The target is the head-tail adaptor protein of an Omnitrophica bacterium, with the sequence: MAVQELLMDIGSLRHQVRLETPTTTADGEGGYTTTWALLGVVYAAIEPATQRSLERLVANAVSSDASHVVTVRYLDGVTTKTRVLFLGRVLNVVGIQNVEERNEILRLACTEQVS

The starting design is a 94-residue minibinder: SINERIKAFLVPELAELLNKVMPGVSKKEALKIMQVIAKKFDKPQEVLQKAYAVILLMIDNSKYSKAQKTKRMDEASAKFKKLRKAVAEMYANN

Here is the predicted structure of the unmutated complex.
């Protein structure tokens, strides 16, 4: 990507997030190691979760601890083990909606991992 | 202003990060990119958001392997976590 083209478009850049999928392997001592593979970098809308916004994303919106709803384009391989990385923040996916089942837009209910 | 002082702190840090994770972008060019971002956006949080997007897109569009892209993006994420904390502290101490 040419640096000059990026600078010309900087005002129109939207939020970017990284999606990752875990791989868990035994460590040989009775524990496990998790490694995270890049699934993709995508534009995202990120908004605070509300009970209404969660009603189609999780089984029980009233009792959910999801903090954010992340909206991205459809991407194969997103599961409830997927994490969303944004500005050094980690948002764990706990609910997924494939909007109208069209494979166009995903809405992700997320809990933020405190570190 | 506090915003200008914080942006003046961020620019060299973000340029150093970009050069480190994308060495094909020279130190001079990385600085120019971050200066443009800092000039366009008044709030340091906007500067952080746009710089993050630029760095992520540059890594993703590179020819690095998937494993190398992940490593470089992890390095960037660690730095952004530190920068977000530093900005919050600078506001709190104003």
């Amino acid at each position: 990507m040419a640096v000059q083209e990026l600078l010309m478009d900087i005002g129109s850049l939207r939020h970017q997030v990284r999606l990752e999928t875990p791989t868990t392997t035994a460590d040989g001592e009775g524990g496990y190691t998790t490694t995270w593979a890049l699934l993709g970098v995508v534009y995202a809308a990120i908004e605070p979760a509300t009970q209404r916004s969660l009603e189609r994303l999780v089984a029980n919106a009233v009792s959910s601890d999801a903090s954010h709803v992340v909206t991205v384009r459809y991407l194969d391989g997103v599961t409830t083990k997927t994490r969303v990385l944004f500005l050094g923040r980690v948002l764990n996916v706990v609910g997924i909606q494939n909007v109208e089942e069209r494979n166009e837009i995903l809405r992700l209910a997320c809990t933020e991992q405190v570190s | 202003s506090i915003n200008e002082r914080i942006k003046a702190f961020l620019v060299p840090e973000l340029a150093e990060l970009l050069n480190k994770v994308m060495p094909g972008v020279s130190k001079k060019e990385a600085l120019k990119i971050m200066q443009v971002i800092a000039k366009k956006f008044d709030k340091p949080q906007e500067v952080l958001q746009k710089a993050y997007a630029v760095i992520l897109l540059m890594i993703d569009n590179s020819k690095y392997s998937k494993a190398q892209k992940t490593k470089r993006m992890d390095e960037a994420s660690a730095k952004f976590k530190k920068l977000r904390k530093a900005v919050a502290e600078m506001y709190a101490n104003n």

The site on the target combines a largely hydrophobic N-terminal helical stretch (V3, L6, L7, I10), the loop and strand that follow it (L13 to E20), a neighbouring strand (L38, V41) and the turn from L85 to R89. Binder helix 2 lies against the N-terminal stretch, helix 3 crosses the middle of the site, and helix 4 runs past target L38, R18 and L87. All structures and effects on binding described here are computed, not measured. Each variant is built on, and compared with, the best design so far, called the template.

L48M/L56M has lower predicted affinity than the starting design. Both positions are in binder helix 3, where L48 only grazes target L87 but L56 sits against target Q16, V17 and V41. The variant cannot be placed reliably on the target. Flexible methionine may fill the space at 56 less well than branched leucine, although the two changes are not separated.

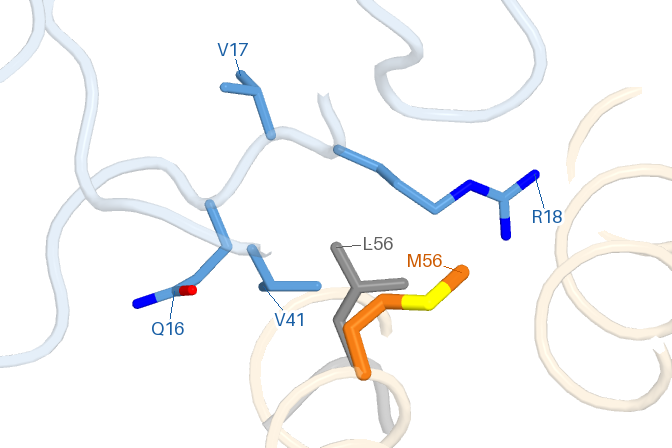
L56M beside target Q16, V17, R18 and V41, with the old side chain in gray, the new one in orange and target residues in blue. In every panel, a dashed line is a polar contact in that particular model; the text counts only contacts that most of the models share.

F41L also lowers predicted affinity. F41, in the binder loop after helix 2, makes only glancing contact with target I10 and G11, yet with leucine no dependable binding mode emerges. So slight a contact hardly explains the loss; the aromatic ring may instead support the binder's own fold.

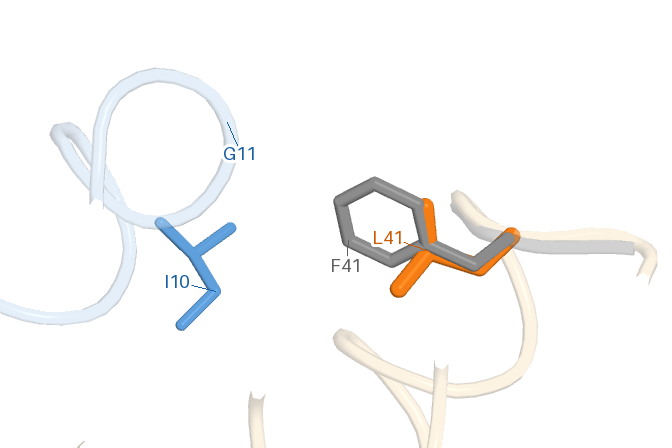
F41L overlaid on the template, near target I10 and G11.

With T70E, in helix 4, predicted affinity is lower. The threonine lies at the fringe of target R18, E20, W36 and L38, and the variant's position on the target is uncertain. Glutamate could in principle pair with target R18, but repulsion from target E20 or the cost of placing a charge beside hydrophobic groups may outweigh that.

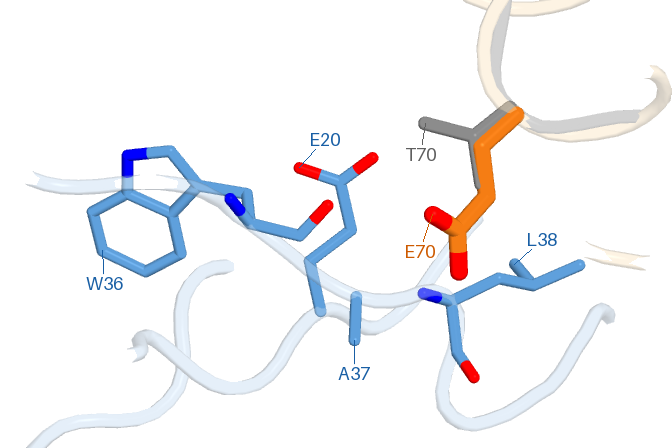
T70E overlaid on the template, near target E20, W36, A37 and L38.

Y52K/K66R gives lower predicted affinity, so the starting design remains the template. Binder Y52, in helix 3, rests against target F86 and L87 and hydrogen-bonds to the backbone of target L85 and L87. Binder K66, in helix 4, contacts target L38 and bonds to its backbone. No reliable complex is obtained for the variant. Losing the ring is chemically the more drastic change, but either could be responsible.

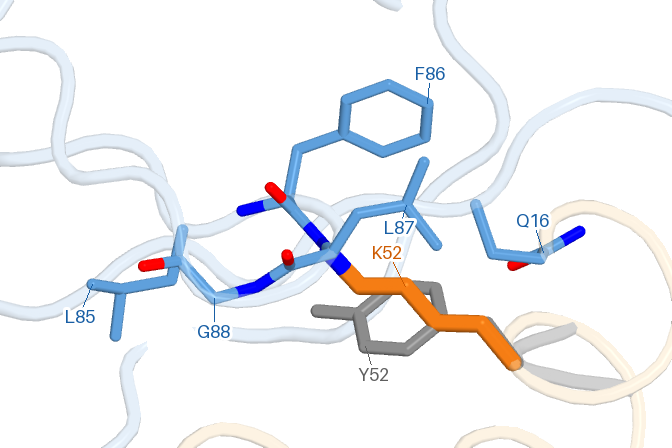
Y52K overlaid on the template, near target Q16, L85, F86, L87 and G88.

For N19R/D60N, predicted affinity is much higher, and the variant becomes the template. Position 19, in helix 1, has no persistent contact with the target in either form. Position 60, in helix 3, touches target V41 both before and after. Asparagine keeps roughly the shape of aspartate without its charge, which plausibly makes it easier to bury against a valine. Elsewhere, binder I33, V54 and L57 gain contacts with target L6, I10 and M1, respectively, while L57 loses target Q16. Location points to D60N, though this pair alone cannot assign the gain.

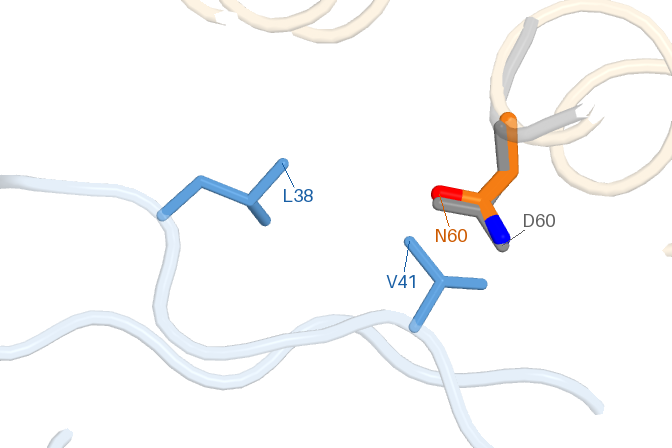
D60N beside target L38 and V41.

F80W, in helix 4, makes predicted affinity much lower. Phenylalanine lies against target L87, whereas tryptophan meets target E47 and P48 in a shifted complex. Binder Y52 moves toward target I46, E47 and P48 and gives up its hydrogen bond to target L85, and binder I33 and Q49 lose target L6 and H15. The larger ring probably does not fit the original arrangement.

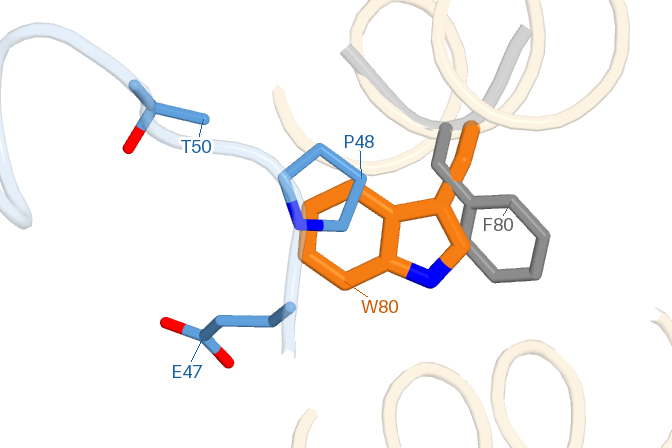
F80W with the two binders superimposed, near target E47, P48 and T50.

Predicted affinity is also much lower for K50D. The lysine, in helix 3, hydrogen-bonds to the backbone of target L13, and with aspartate the binder has no well-defined placement. Aspartate is short, negatively charged and unable to donate a hydrogen bond through its side chain, so it is likely a poor partner for the backbone carbonyls of this target loop.

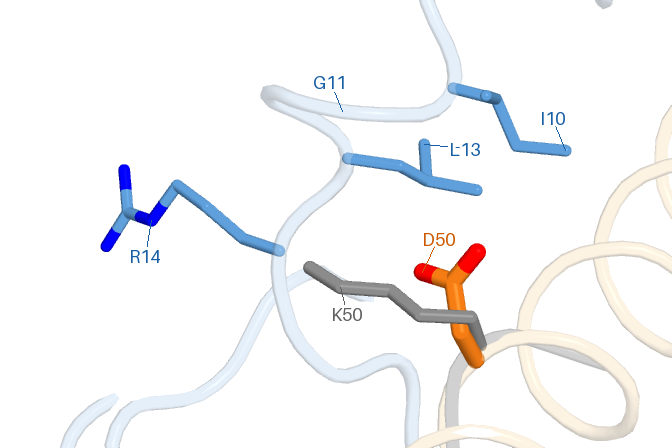
K50D overlaid on the template, near target I10, G11, L13 and R14.

S77D has higher predicted affinity and is carried into the template. The serine, in helix 4, scarcely reaches target R18 and G88. Aspartate forms a salt bridge with the former, and sits against the latter with a hydrogen bond to its backbone. An acid seems to suit this spot because a positive charge and a backbone donor are both within reach. Binder L57 recovers target Q16, and binder M73 recovers its contact with target L38 and its backbone hydrogen bond to target R18, while binder K66 loses its bond to target L38.

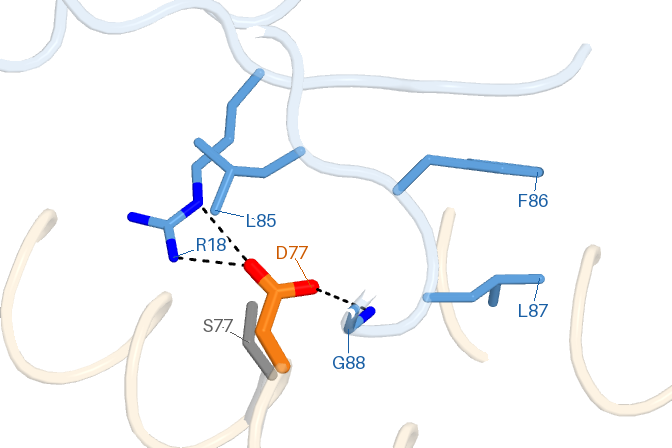
S77D beside target R18, L85, F86, L87 and G88.

K50E/Y52F brings much lower predicted affinity. These helix 3 changes remove the amine that bonds to the backbone of target L13 and the hydroxyl available to the backbone of target L85 and L87, and the resulting complex is too uncertain to read. The result agrees with K50D in disfavouring an acid at 50, so the cost of losing the hydroxyl alone remains unknown.

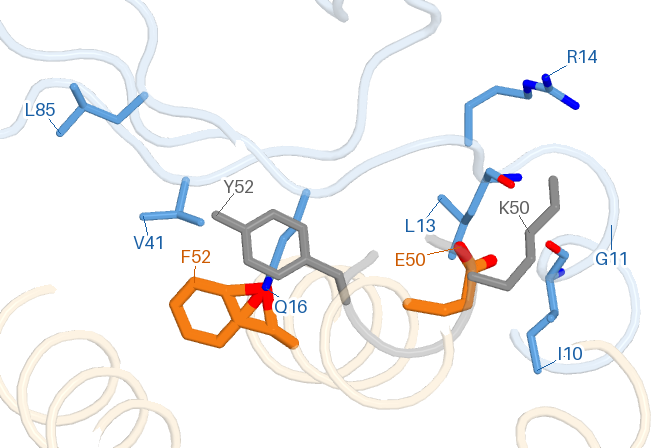
K50E/Y52F with target I10, G11, L13, R14, Q16, V41 and L85.

Q35E leaves predicted affinity about the same and is not kept. Neither side chain at this helix 2 position engages the target consistently, so the added charge presumably stays in solvent.

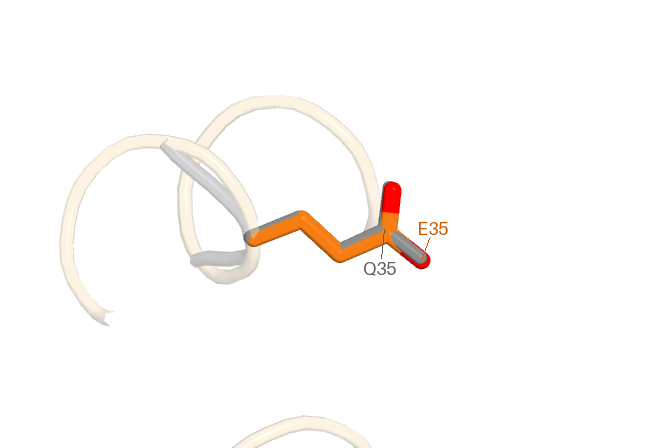
Q35E, with no target residue near enough to draw.

R19Q likewise makes little difference to predicted affinity, and the template retains arginine. Both residues stay clear of the target, although binder E29 loses its contact with target V3. That arginine is dispensable here strengthens the inference that D60N supplies the earlier gain.

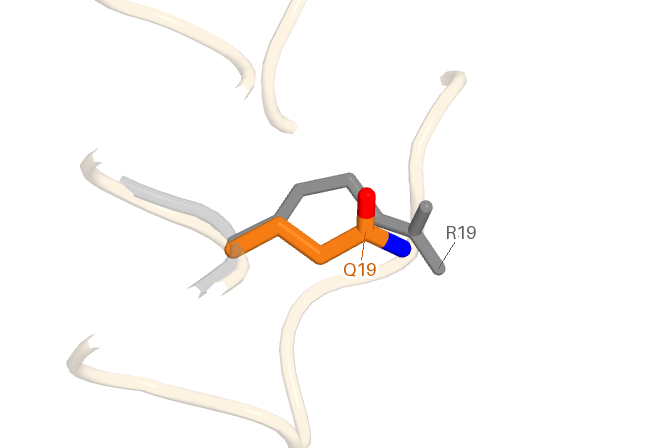
R19Q, with no target residue within drawing distance.

With V54I/N61I, both in helix 3, predicted affinity is essentially unchanged, and the template stands. V54 contacts target L6 and I10, while I54 keeps only I10. At 61, isoleucine settles against target M1, which asparagine only brushes. Binder E29 and L57 lose target V3 and Q16, respectively. The added hydrophobic bulk appears to redistribute contacts without a net benefit.

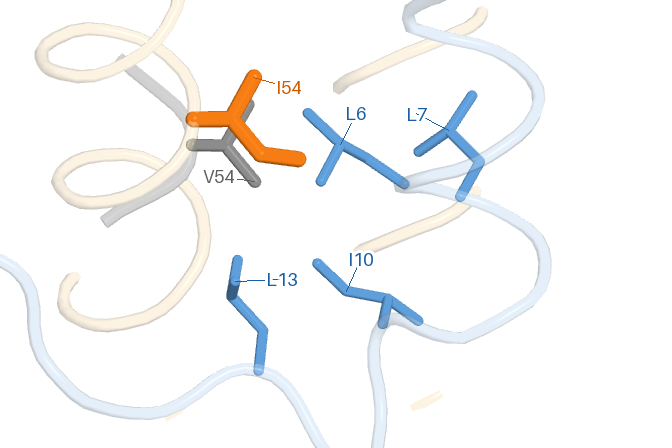
V54I beside target L6, L7, I10 and L13.

K40E/F41Y roughly matches the template in predicted affinity and is not adopted. K40, at the end of helix 2, leans on target I10, and glutamate lets go of it. Tyrosine at 41 skims target I10 and G11 just as phenylalanine does. Binder V36 and K50 gain contacts with target I10 and L13, respectively, while D77 loses its hydrogen bond to target G88. Set beside F41L, this suggests that position 41 prefers an aromatic ring.

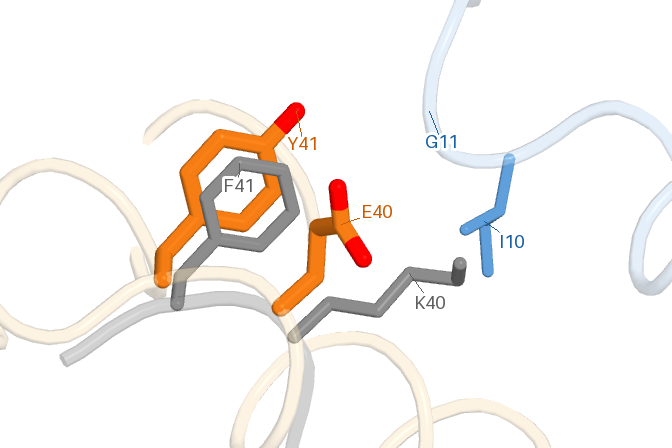
K40E/F41Y beside target I10 and G11.

A53S/D74V results in much lower predicted affinity. In the template, A53 of helix 3 is tucked against target L13 and Q16, and D74 of helix 4 forms a salt bridge with target R18 despite the like charge of target E20 nearby. The variant docks differently, with S53 hydrogen-bonded to target H15 and V74 loosely near target R89 and E112. A hydroxyl in a snug position, the missing salt bridge, or both could cause the rearrangement.

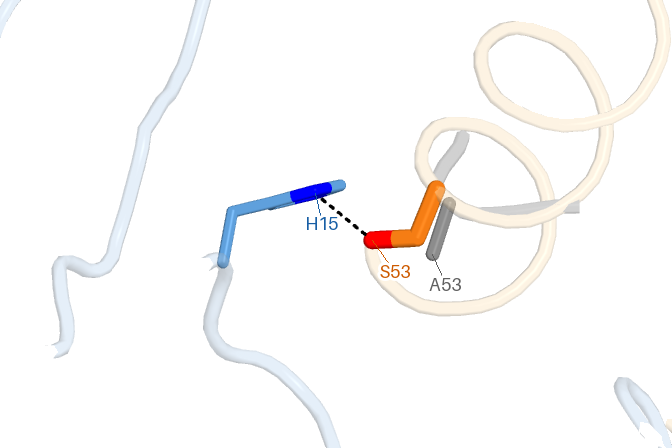
A53S with the two binders superimposed, near target H15.

Predicted affinity holds steady with E75V, which is not carried forward. Although it adjoins D74 in helix 4, position 75 makes no lasting target contact as either residue, which probably explains why this acid is expendable. Binder V54 loses target L6 at no evident cost.

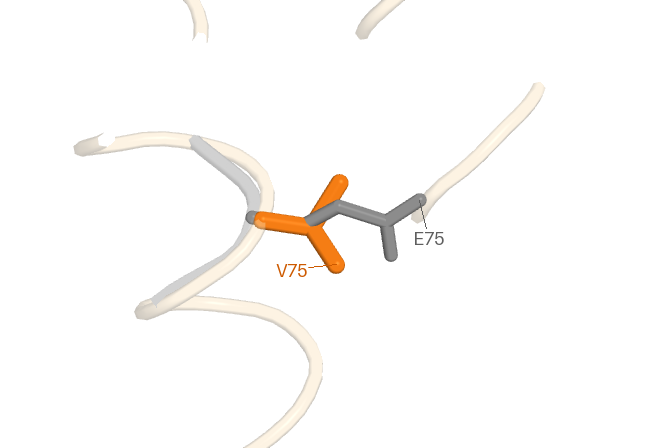
E75V, with no target residue close enough to show.

For R84Y, further along helix 4, predicted affinity is lower. Arginine lies against target L87 and R89 and hydrogen-bonds to the L87 backbone, whereas tyrosine keeps only the packing with L87. The bonds from binder Y52 and D77 to the backbone of target L85 and G88 also disappear. The long, hydrogen-donating arginine may help secure this whole turn, even with a target arginine close by.

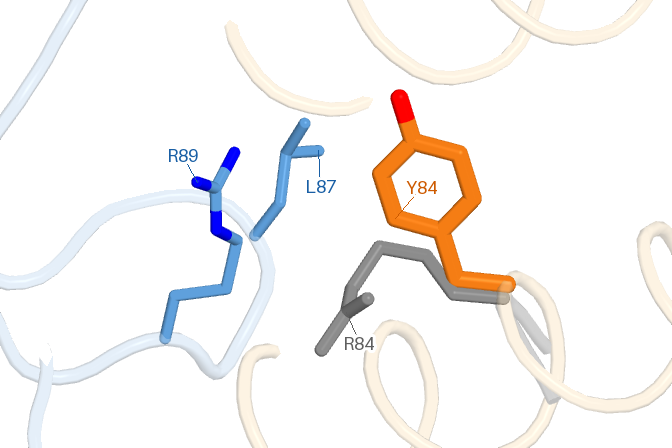
R84Y beside target L87 and R89.

Q45S/K50Y, in helix 3, shows no appreciable change in predicted affinity and does not replace the template. Serine gives up the marginal contact of Q45 with target L87. Tyrosine at 50 hydrogen-bonds to the target backbone at I10 in place of L13, and lies along target I10, L13 and R14. Binder Q49 gains a hydrogen bond to target H15, while binder I37 and L56 lose target I10 and Q16. Position 50 thus seems not to need a positive charge: lysine and tyrosine share reach and a hydrogen-bond donor, a combination that both acids lack.

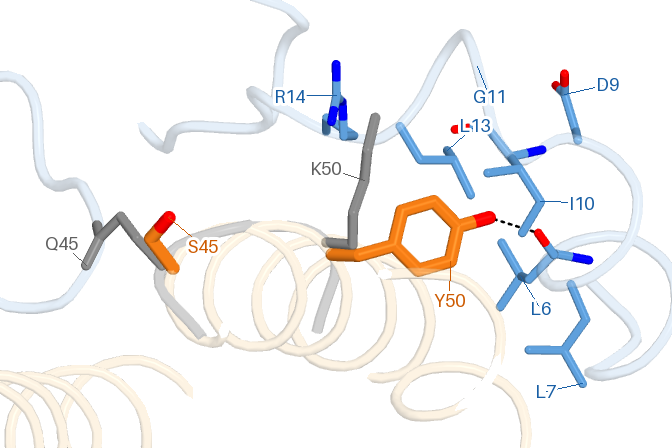
Q45S/K50Y with target L6, L7, D9, I10, G11, L13 and R14.

I37V, in helix 2, has about the same predicted affinity and is not kept. Valine is a smaller β-branched hydrophobic residue that still reaches target I10. Binder D77 loses its hydrogen bond to target G88, again with no apparent penalty, which hints that its salt bridge matters more.

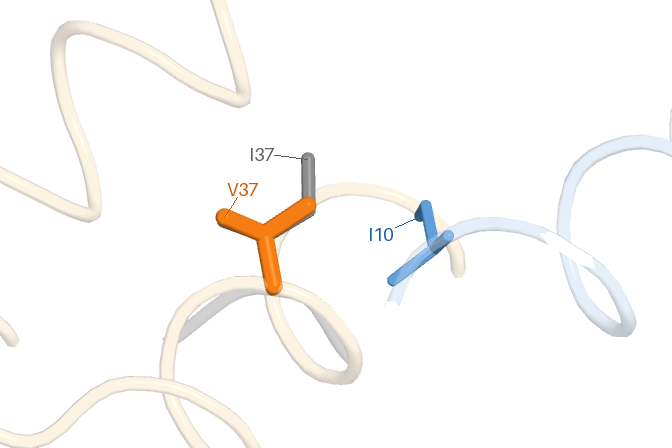
I37V beside target I10.

The best design overall is N19R/D60N/S77D, with a confidently modelled interface and much higher predicted affinity than the starting design: SINERIKAFLVPELAELLRKVMPGVSKKEALKIMQVIAKKFDKPQEVLQKAYAVILLMINNSKYSKAQKTKRMDEADAKFKKLRKAVAEMYANN

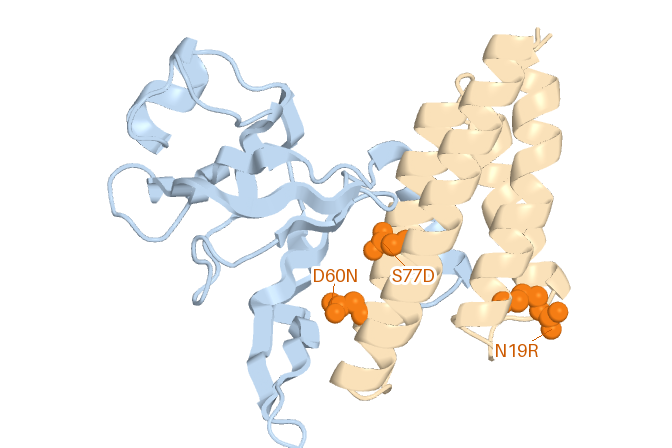
The final complex, with the target in pale blue, the binder in pale orange and the side chains changed by N19R/D60N/S77D as orange spheres.

The predictions favor a binder that covers this target's hydrophobic patches and bonds to its exposed backbone. In the modelled interface, aliphatic binder residues I33, V36, I37 and V54 cover target V3, L6, L7 and I10. A small A53, with L56 and L57, fills the centre around target L13, Q16, V17 and V41, and a neutral residue appears preferable to an acid at binder position 60. Target R18 is best met by acids at 74 and 77, with M73 alongside, and the evidence is clearest for 77. The target turn around L87 is held by tyrosine at 52, phenylalanine at 80 and arginine at 84, while position 50 suits a long hydrogen-bond donor.

The predictions disfavor an acid at binder position 50 or 70, leucine at 41, tryptophan at 80 and tyrosine at 84. They also argue for keeping Y52, A53, L56 and D74, though these are altered only in paired changes. Binder positions 19, 35 and 75 lie outside the interface and tolerate the changes tried, with no predicted gain in affinity.